The target is a polymerase beta nucleotidyltransferase domain-containing protein from Carboxydocella, possibly a single domain of it: MSKESIYSLEDIKNKLEPIFRKFGLKRAAVFGSYARKEASMSSDVDLLVLLDDTFELEKYLKFEAAVKRALKKNVDILEYRCINPVMRDDILKEAIEIYGNKRQENTPGNS

The starting design is a minibinder of 66 residues: PKELERAVRELIDRARRIAGADHPDVQRHADFFDRSRRKYGARLGEEFYRRMIERMRRLIEKLEAQ

Predicted structure:
């Protein structure tokens, strides 16, 4: 039944955070229907991810499989750097960060 | 992106000629490229294609060294 559930963003964050740590991600955000609070039981989860240059194809595919297994849903994964610039502002406007370096937790000023 | 897509496909074809169409790494790269294009479409920018070109060039170098 969890496979057919509509996850909260906190659910997604909690399920995926160990995987993000294991694979060494720097940032991840949710966009699409989950970020807009329009998700249905059949909605895919749309993820933006920041991967470093050491992500070879095999590592990427293992990461993708782990994410899909943890959520038991279709997951669309898009790298920040691979977003078409024409669509970047629209996607980033709705994106909600669920994982990141603590220096980027939006404290006023630089930390 | 049409020019970069063609470059990726030409490198995939070259890898197939070197190692055979059934080579597992060639198939994995081709499948990943095709699936990504189908799944994400216009949301993919040039950096995706440039990274794919780099992956294919590295694969070809390995294949040519065998």

The site combines a helical face (Leu57, Tyr60, Leu61, Glu64), a strand running from Asp76 to Glu79, and the stretch that follows it, from Arg81 to Met87. The binder's second helix brings Arg28, His29 and Phe32 against the helical face, while its Arg35 and Lys39 pair with target Glu64 and Asp76, and its Tyr40 lies on the strand. The binder loop that comes next hydrogen-bonds through its backbone to target Cys82 and Asn84. From the third helix, Glu47, Phe48 and Arg51 meet the target around Glu79, Arg81 and Cys82.

All structures and changes in binding described here are computed, and none is measured. Each mutant is made from the best design so far, the incumbent, and compared with it.

## Mutant 1: position 42

Substituting binder alanine 42 to proline leaves predicted binding essentially unchanged. This loop residue hydrogen-bonds to target Asn84 through its backbone, and proline keeps the bond. The loop apparently accommodates the rigid ring without profiting from it. The starting design remains the incumbent.

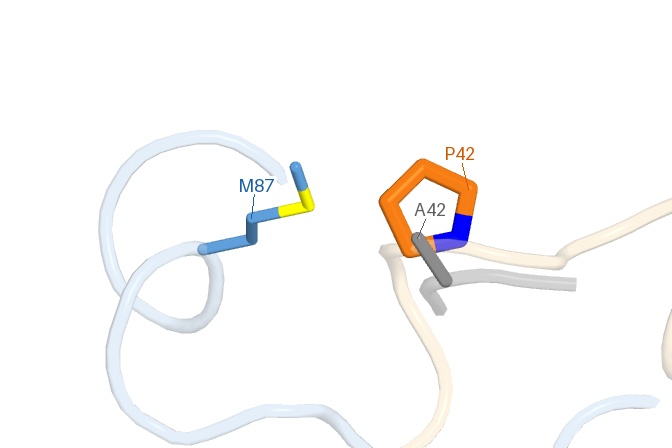
Alanine 42 to proline beside target Met87, with the old side chain in gray, the new one in orange and the target in blue. Throughout, dashed lines are the polar contacts of just the one model drawn; the discussion ignores those that don't recur across predictions.

## Mutant 2: position 39

With binder lysine 39 changed to leucine, the modelled interface is about as good as before. In the second helix, lysine both rests against target Asp76 and forms a salt bridge with it. Leucine keeps the contact but has no charge to offer. The salt bridge thus seems to be worth little, as is common for ion pairs that compete with water. Lys39 stays.

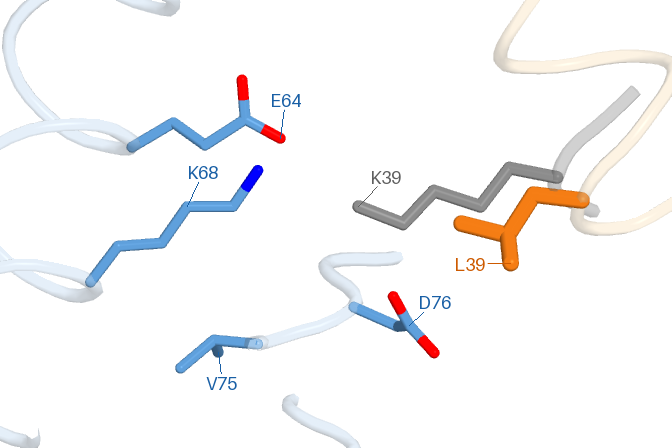
Lysine 39 to leucine, with target Glu64, Lys68, Val75 and Asp76.

## Mutant 3: position 45

Changing binder glycine 45 to leucine is predicted to impair binding severely. The loop glycine makes a backbone-to-backbone hydrogen bond with target Cys82, whereas the mutant cannot be placed reliably on the target. Glycine lets main chains approach closely and adopts angles that other residues resist, so leucine may either crowd the site or distort the loop. The substitution is discarded.

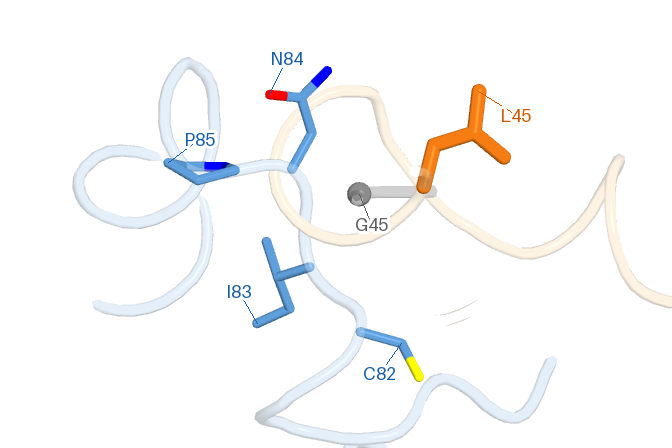
Glycine 45 to leucine, laid onto the earlier design's pose, with target Cys82, Ile83, Asn84 and Pro85.

## Mutant 4: position 55

Predicted binding is much stronger when binder arginine 55 is changed to tyrosine. From the third helix, arginine only grazes target Phe55 and Leu57, while tyrosine settles against Glu56 and Leu57. An aromatic ring plausibly covers this partly nonpolar surface better than a flexible, charged chain. Binder Glu47 and Glu54 also gain salt bridges to target Arg81, so the benefit may not all be local. This mutant becomes the incumbent.

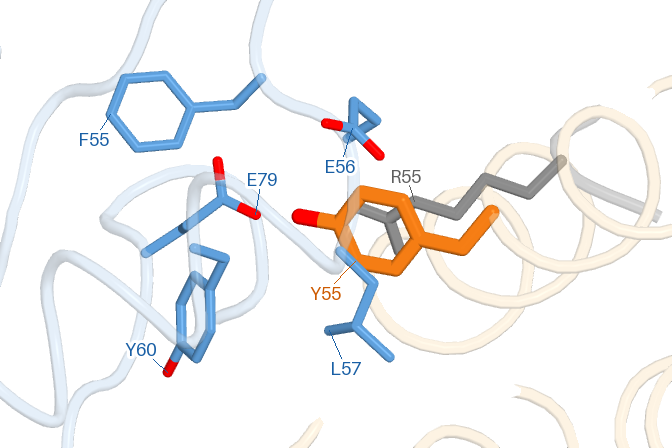
Arginine 55 to tyrosine, with target Phe55, Glu56, Leu57, Tyr60 and Glu79.

## Mutant 5: position 39

The substitution of binder lysine 39 to arginine has no appreciable effect on predicted binding. Arginine preserves the contact and salt bridge with target Asp76, and its broad guanidinium group also reaches target Asp44. Since neither removing nor extending the ion pairing makes a difference, charge at this position appears to be secondary. The incumbent keeps lysine.

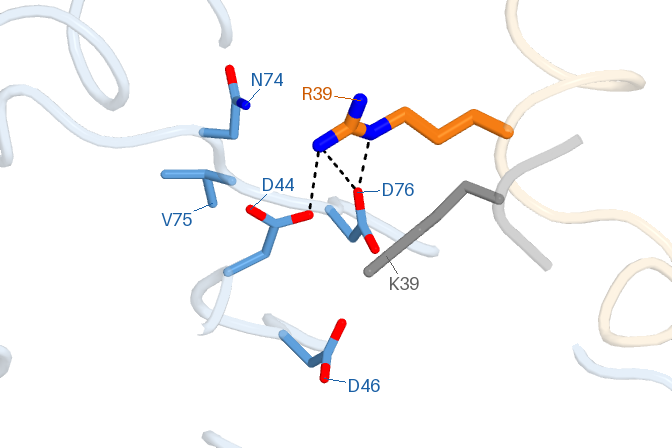
Lysine 39 to arginine, with target Asp44, Asp46, Asn74, Val75 and Asp76.

## Mutant 6: position 40

When binder tyrosine 40 is changed to leucine, the modelled interface improves. Tyrosine, at the end of the second helix, lies across target Asp76, Ile77 and Leu78 and hydrogen-bonds to the Ile77 backbone. Leucine retains only the nonpolar contact with Leu78, so the contacts alone do not explain the gain. One possibility is that a smaller side chain lets the adjoining loop seat more comfortably. The new incumbent carries both Leu40 and Tyr55.

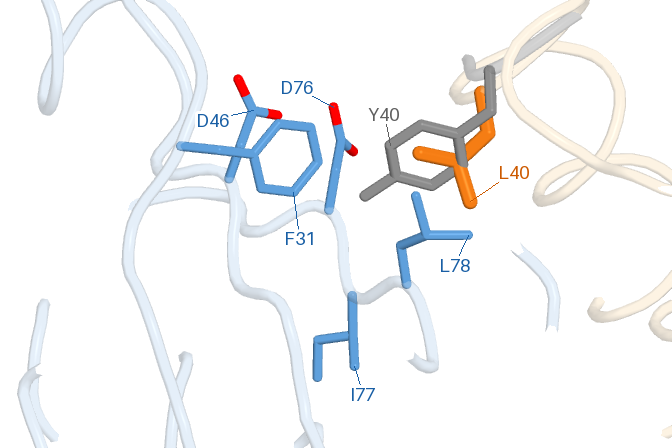
Tyrosine 40 to leucine, with target Phe31, Asp46, Asp76, Ile77 and Leu78.

## Mutant 7: position 35

Binder arginine 35 to lysine gives about the same predicted binding as the incumbent. Arginine reaches from the second helix to form a salt bridge with target Glu64. Lysine loses it and sits near the like charge of target Lys68. Both changes look unfavorable, yet neither registers, which suggests that these charges are well screened by solvent. Arg35 is retained.

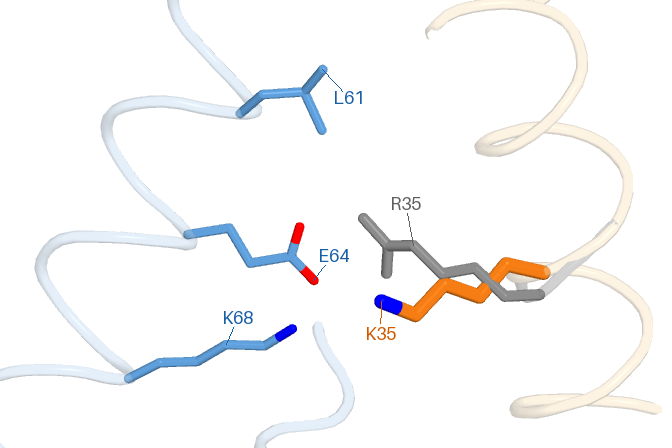
Arginine 35 to lysine, with target Leu61, Glu64 and Lys68.

## Mutant 8: position 29

The modelled interface deteriorates on changing binder histidine 29 to leucine. Both side chains touch target Leu57 from the second helix, and the differences lie elsewhere. Binder Phe32 leaves Leu57 and picks up Glu64, Tyr55 loses Glu56, and Lys39 loses its salt bridge to Asp76. Meanwhile binder Arg35 and Leu40 gain contact with target Asn74 and Phe31, respectively.

The pattern suggests that the binder shifts, and that the flat histidine ring holds it in a better position than branched leucine does. His29 is kept.

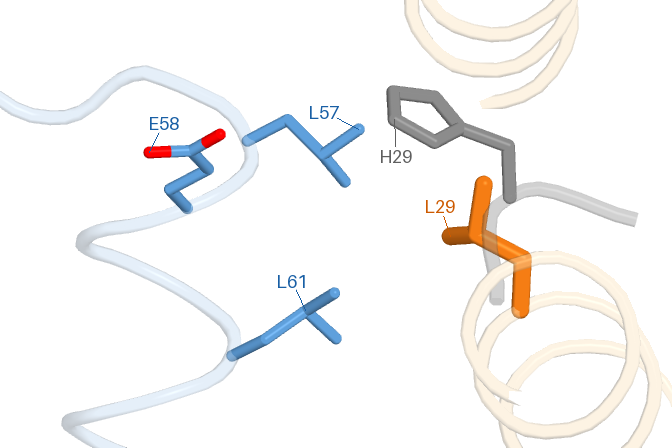
Histidine 29 to leucine, with target Leu57, Glu58 and Leu61.

## Mutant 9: position 55

Changing binder tyrosine 55 to tryptophan is predicted neither to improve nor to impair binding. The larger ring keeps the contacts with target Glu56 and Leu57 and spreads onto target Phe55 and Tyr60. There is evidently room for it, but covering more surface brings no further benefit. Tyrosine stays.

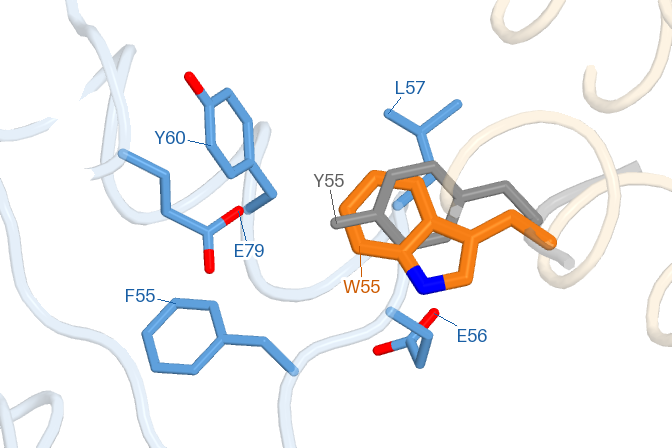
Tyrosine 55 to tryptophan, with target Phe55, Glu56, Leu57, Tyr60 and Glu79.

## Mutant 10: position 47

Predicted binding is weaker with binder glutamate 47 changed to proline. Glutamate, near the start of the third helix, lies along target Arg81, while proline merely skims Arg81, Cys82, Ile83 and Pro85. Elsewhere, binder Arg51 gains contact with target Cys82, and binder Arg35 comes near the like-charged target Lys68. Proline restricts the backbone and lacks an amide hydrogen, so it may disturb the turn from loop into helix. It is not carried forward.

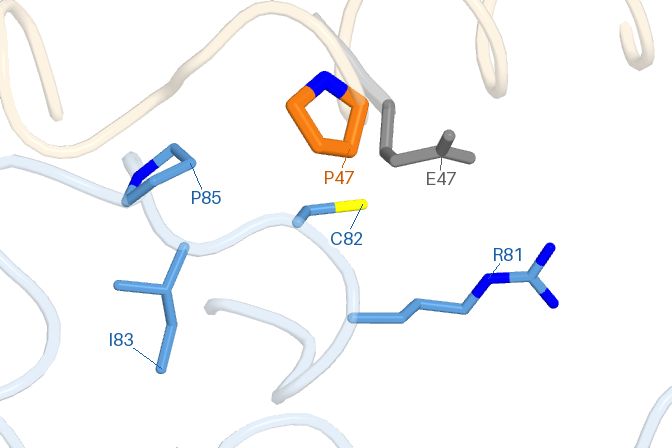
Glutamate 47 to proline, with target Arg81, Cys82, Ile83 and Pro85.

## Mutant 11: position 42

Substituting binder alanine 42 to arginine leaves the modelled interface on a par with the incumbent. The backbone hydrogen bond to target Asn84 persists, and the long side chain finds no partner. Alanine, proline and arginine all fare alike, implying that this position contributes through its main chain. Ala42 remains.

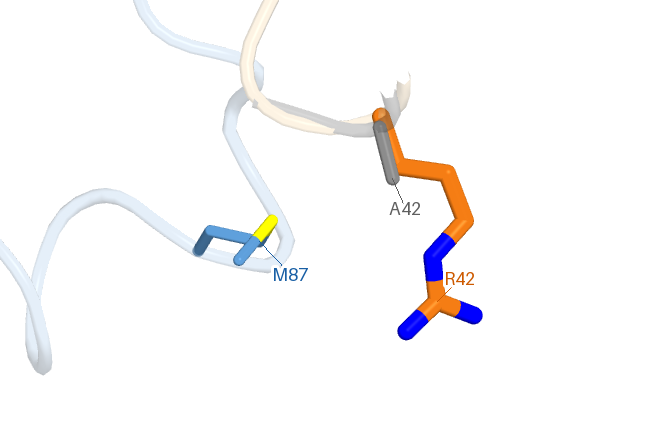
Alanine 42 to arginine, with target Met87.

## Mutant 12: position 58

Predicted binding holds steady when binder arginine 58 is changed to asparagine. Either residue only brushes target Glu56 from the third helix. Arginine forms no salt bridge with that glutamate, so a short, neutral amide probably has little to lose at this margin of the site. The incumbent stands.

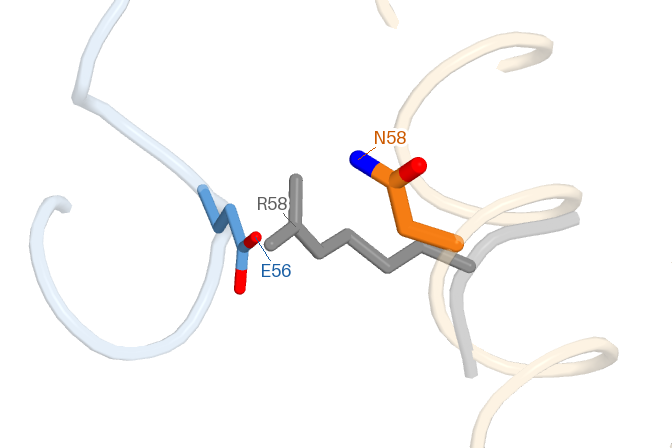
Arginine 58 to asparagine, with target Glu56.

## Mutant 13: position 45

With binder glycine 45 changed to methionine, the modelled interface deteriorates sharply. Where glycine bonds to the backbone of target Cys82, the mutant yields no dependable binding mode. Methionine is unbranched and more pliable than leucine but fares similarly, which points to bulk or the loss of glycine's backbone freedom rather than one awkward shape. Gly45 is kept.

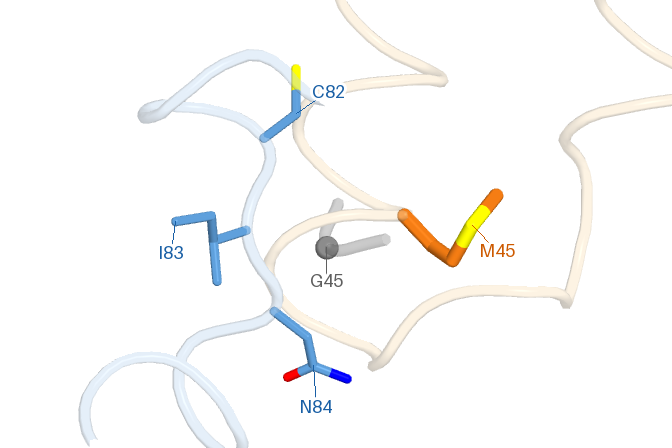
Glycine 45 to methionine, laid onto the earlier design's pose, with target Cys82, Ile83 and Asn84.

## Mutant 14: position 43

Binder arginine 43 to lysine is neutral for predicted binding. In the incumbent, this loop residue lies against target Phe31, Met87 and Ile91 and shares a backbone hydrogen bond with Asn84. Lysine reproduces all of this. The partners of the side chain are nonpolar, so the long aliphatic stem common to both residues likely matters more than the type of charged tip. Arginine stays.

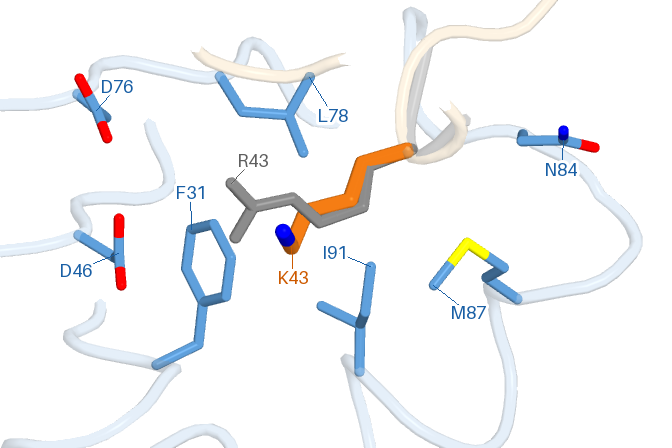
Arginine 43 to lysine, with target Phe31, Asp46, Asp76, Leu78, Asn84, Met87 and Ile91.

## Mutant 15: position 44

Predicted binding is far weaker after changing binder leucine 44 to phenylalanine. Leucine makes only light contact with target Leu78, Cys82 and Asn84, yet the mutant's placement becomes uncertain. The residue sits between Arg43 and Gly45, both of which bond to the target backbone, and a larger, rigid ring could push that segment out of register. Light contact need not mean spare room. Leu44 is retained.

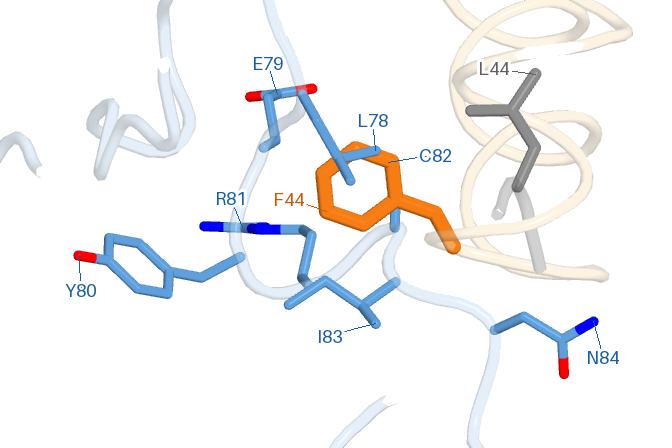
Leucine 44 to phenylalanine, laid onto the earlier design's pose, with target Leu78 through Asn84.

## Mutant 16: position 45

Binder glycine 45 to leucine, now in the design carrying Leu40 and Tyr55, is again predicted to impair binding greatly. No trustworthy arrangement replaces the one in which glycine bonds to target Cys82. The substitutions adopted elsewhere do not compensate, suggesting that the rest of the interface depends on this loop. The incumbent is unchanged.

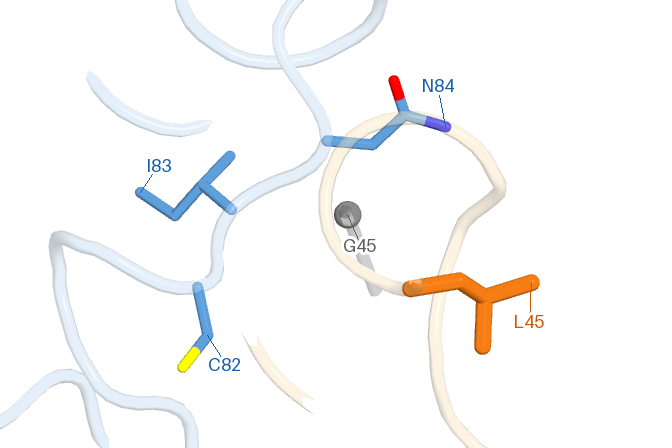
Glycine 45 to leucine, laid onto the earlier design's pose, with target Cys82, Ile83 and Asn84.

## Mutant 17: position 47

Shortening binder glutamate 47 to aspartate makes no real difference to predicted binding. Aspartate gives up the close contact with target Arg81 and only grazes it and Cys82, and binder Lys39 loses its salt bridge to target Asp76. Because a looser contact with Arg81 is tolerated here, the cost of proline more likely arises from its ring and backbone. Glu47 stays.

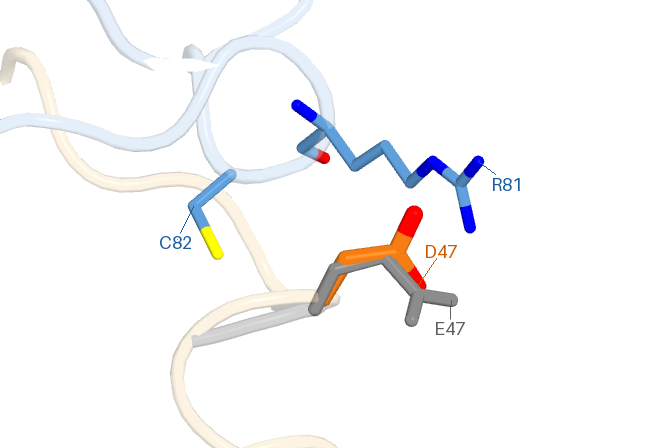
Glutamate 47 to aspartate, with target Arg81 and Cys82.

## Mutant 18: position 47

The modelled interface is comparable when binder glutamate 47 is changed to asparagine. Instead of lying along target Arg81, the amide hydrogen-bonds to that residue's backbone and touches Cys82. The exchange appears to be even, and a negative charge seems unnecessary despite the nearby arginine. The substitution is not adopted.

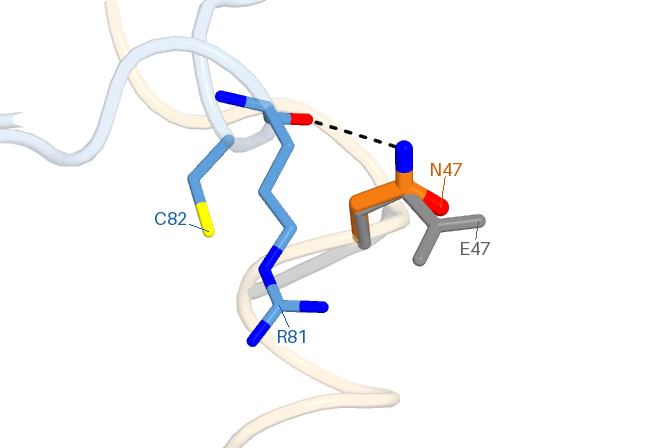
Glutamate 47 to asparagine, with target Arg81 and Cys82.

## Mutant 19: position 55

Reverting binder tyrosine 55 to arginine leaves predicted binding about where it is. Arginine abandons target Glu56 and Leu57 and only just reaches Glu79, while binder Lys39 loses its salt bridge to target Asp76.

The contacts do not explain why this reversal costs so little when the forward substitution brings a large gain. Leu40 is now present and may make the aromatic ring less necessary, or the predictions may simply vary. The benefit of Tyr55 is therefore uncertain in this background, though the incumbent keeps it.

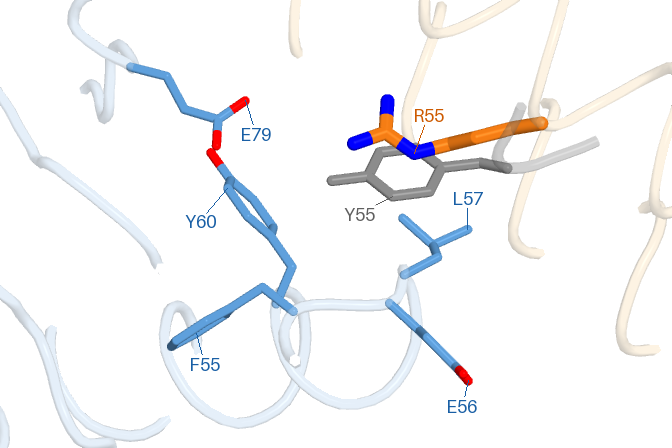
Tyrosine 55 to arginine, with target Phe55, Glu56, Leu57, Tyr60 and Glu79.

## The resulting design

The best design overall carries tyrosine 40 to leucine and arginine 55 to tyrosine. Its interface is modelled with confidence, and its predicted binding is much stronger than that of the starting design.

Its sequence is: PKELERAVRELIDRARRIAGADHPDVQRHADFFDRSRRKLGARLGEEFYRRMIEYMRRLIEKLEAQ

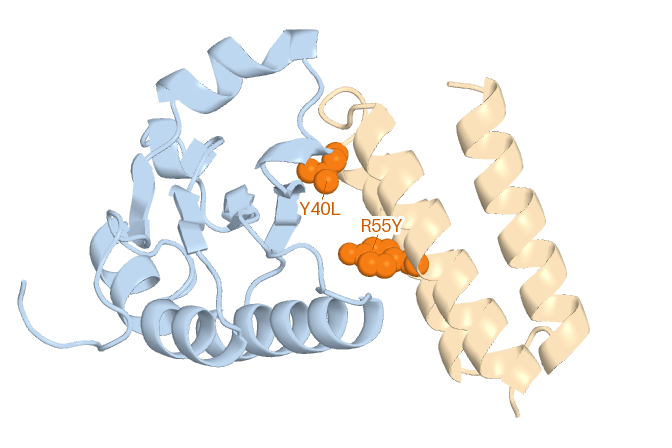
The whole final complex, with the target in pale blue, the binder in pale orange and the side chains that differ from the start as orange spheres.

The predictions favor, above all, a binder loop that fits closely against target Cys82 and Asn84, with backbone hydrogen bonds from positions 42, 43 and 45. They favor glycine at 45 and leucine at 44. Position 43 is served by either arginine or lysine, whose long chains rest against target Phe31, Met87 and Ile91, while position 42 accepts very different side chains.

On either side of the loop, they favor leucine over tyrosine at 40, against target Leu78, and histidine over leucine at 29, against target Leu57. An aromatic residue at 55 also covers Leu57, with tyrosine and tryptophan equivalent, although its advantage is not evident once Leu40 is present. Binder Arg28, Phe32, Phe48 and Arg51 contact the target too, but their preferences are untested.

The polar positions 35, 39, 47 and 58 are more permissive, and adding or removing a salt bridge at 39, or losing one at 35, changes little. The substitutions predicted to be most harmful are a bulky residue at 45 and phenylalanine at 44, followed by proline at 47 and leucine at 29.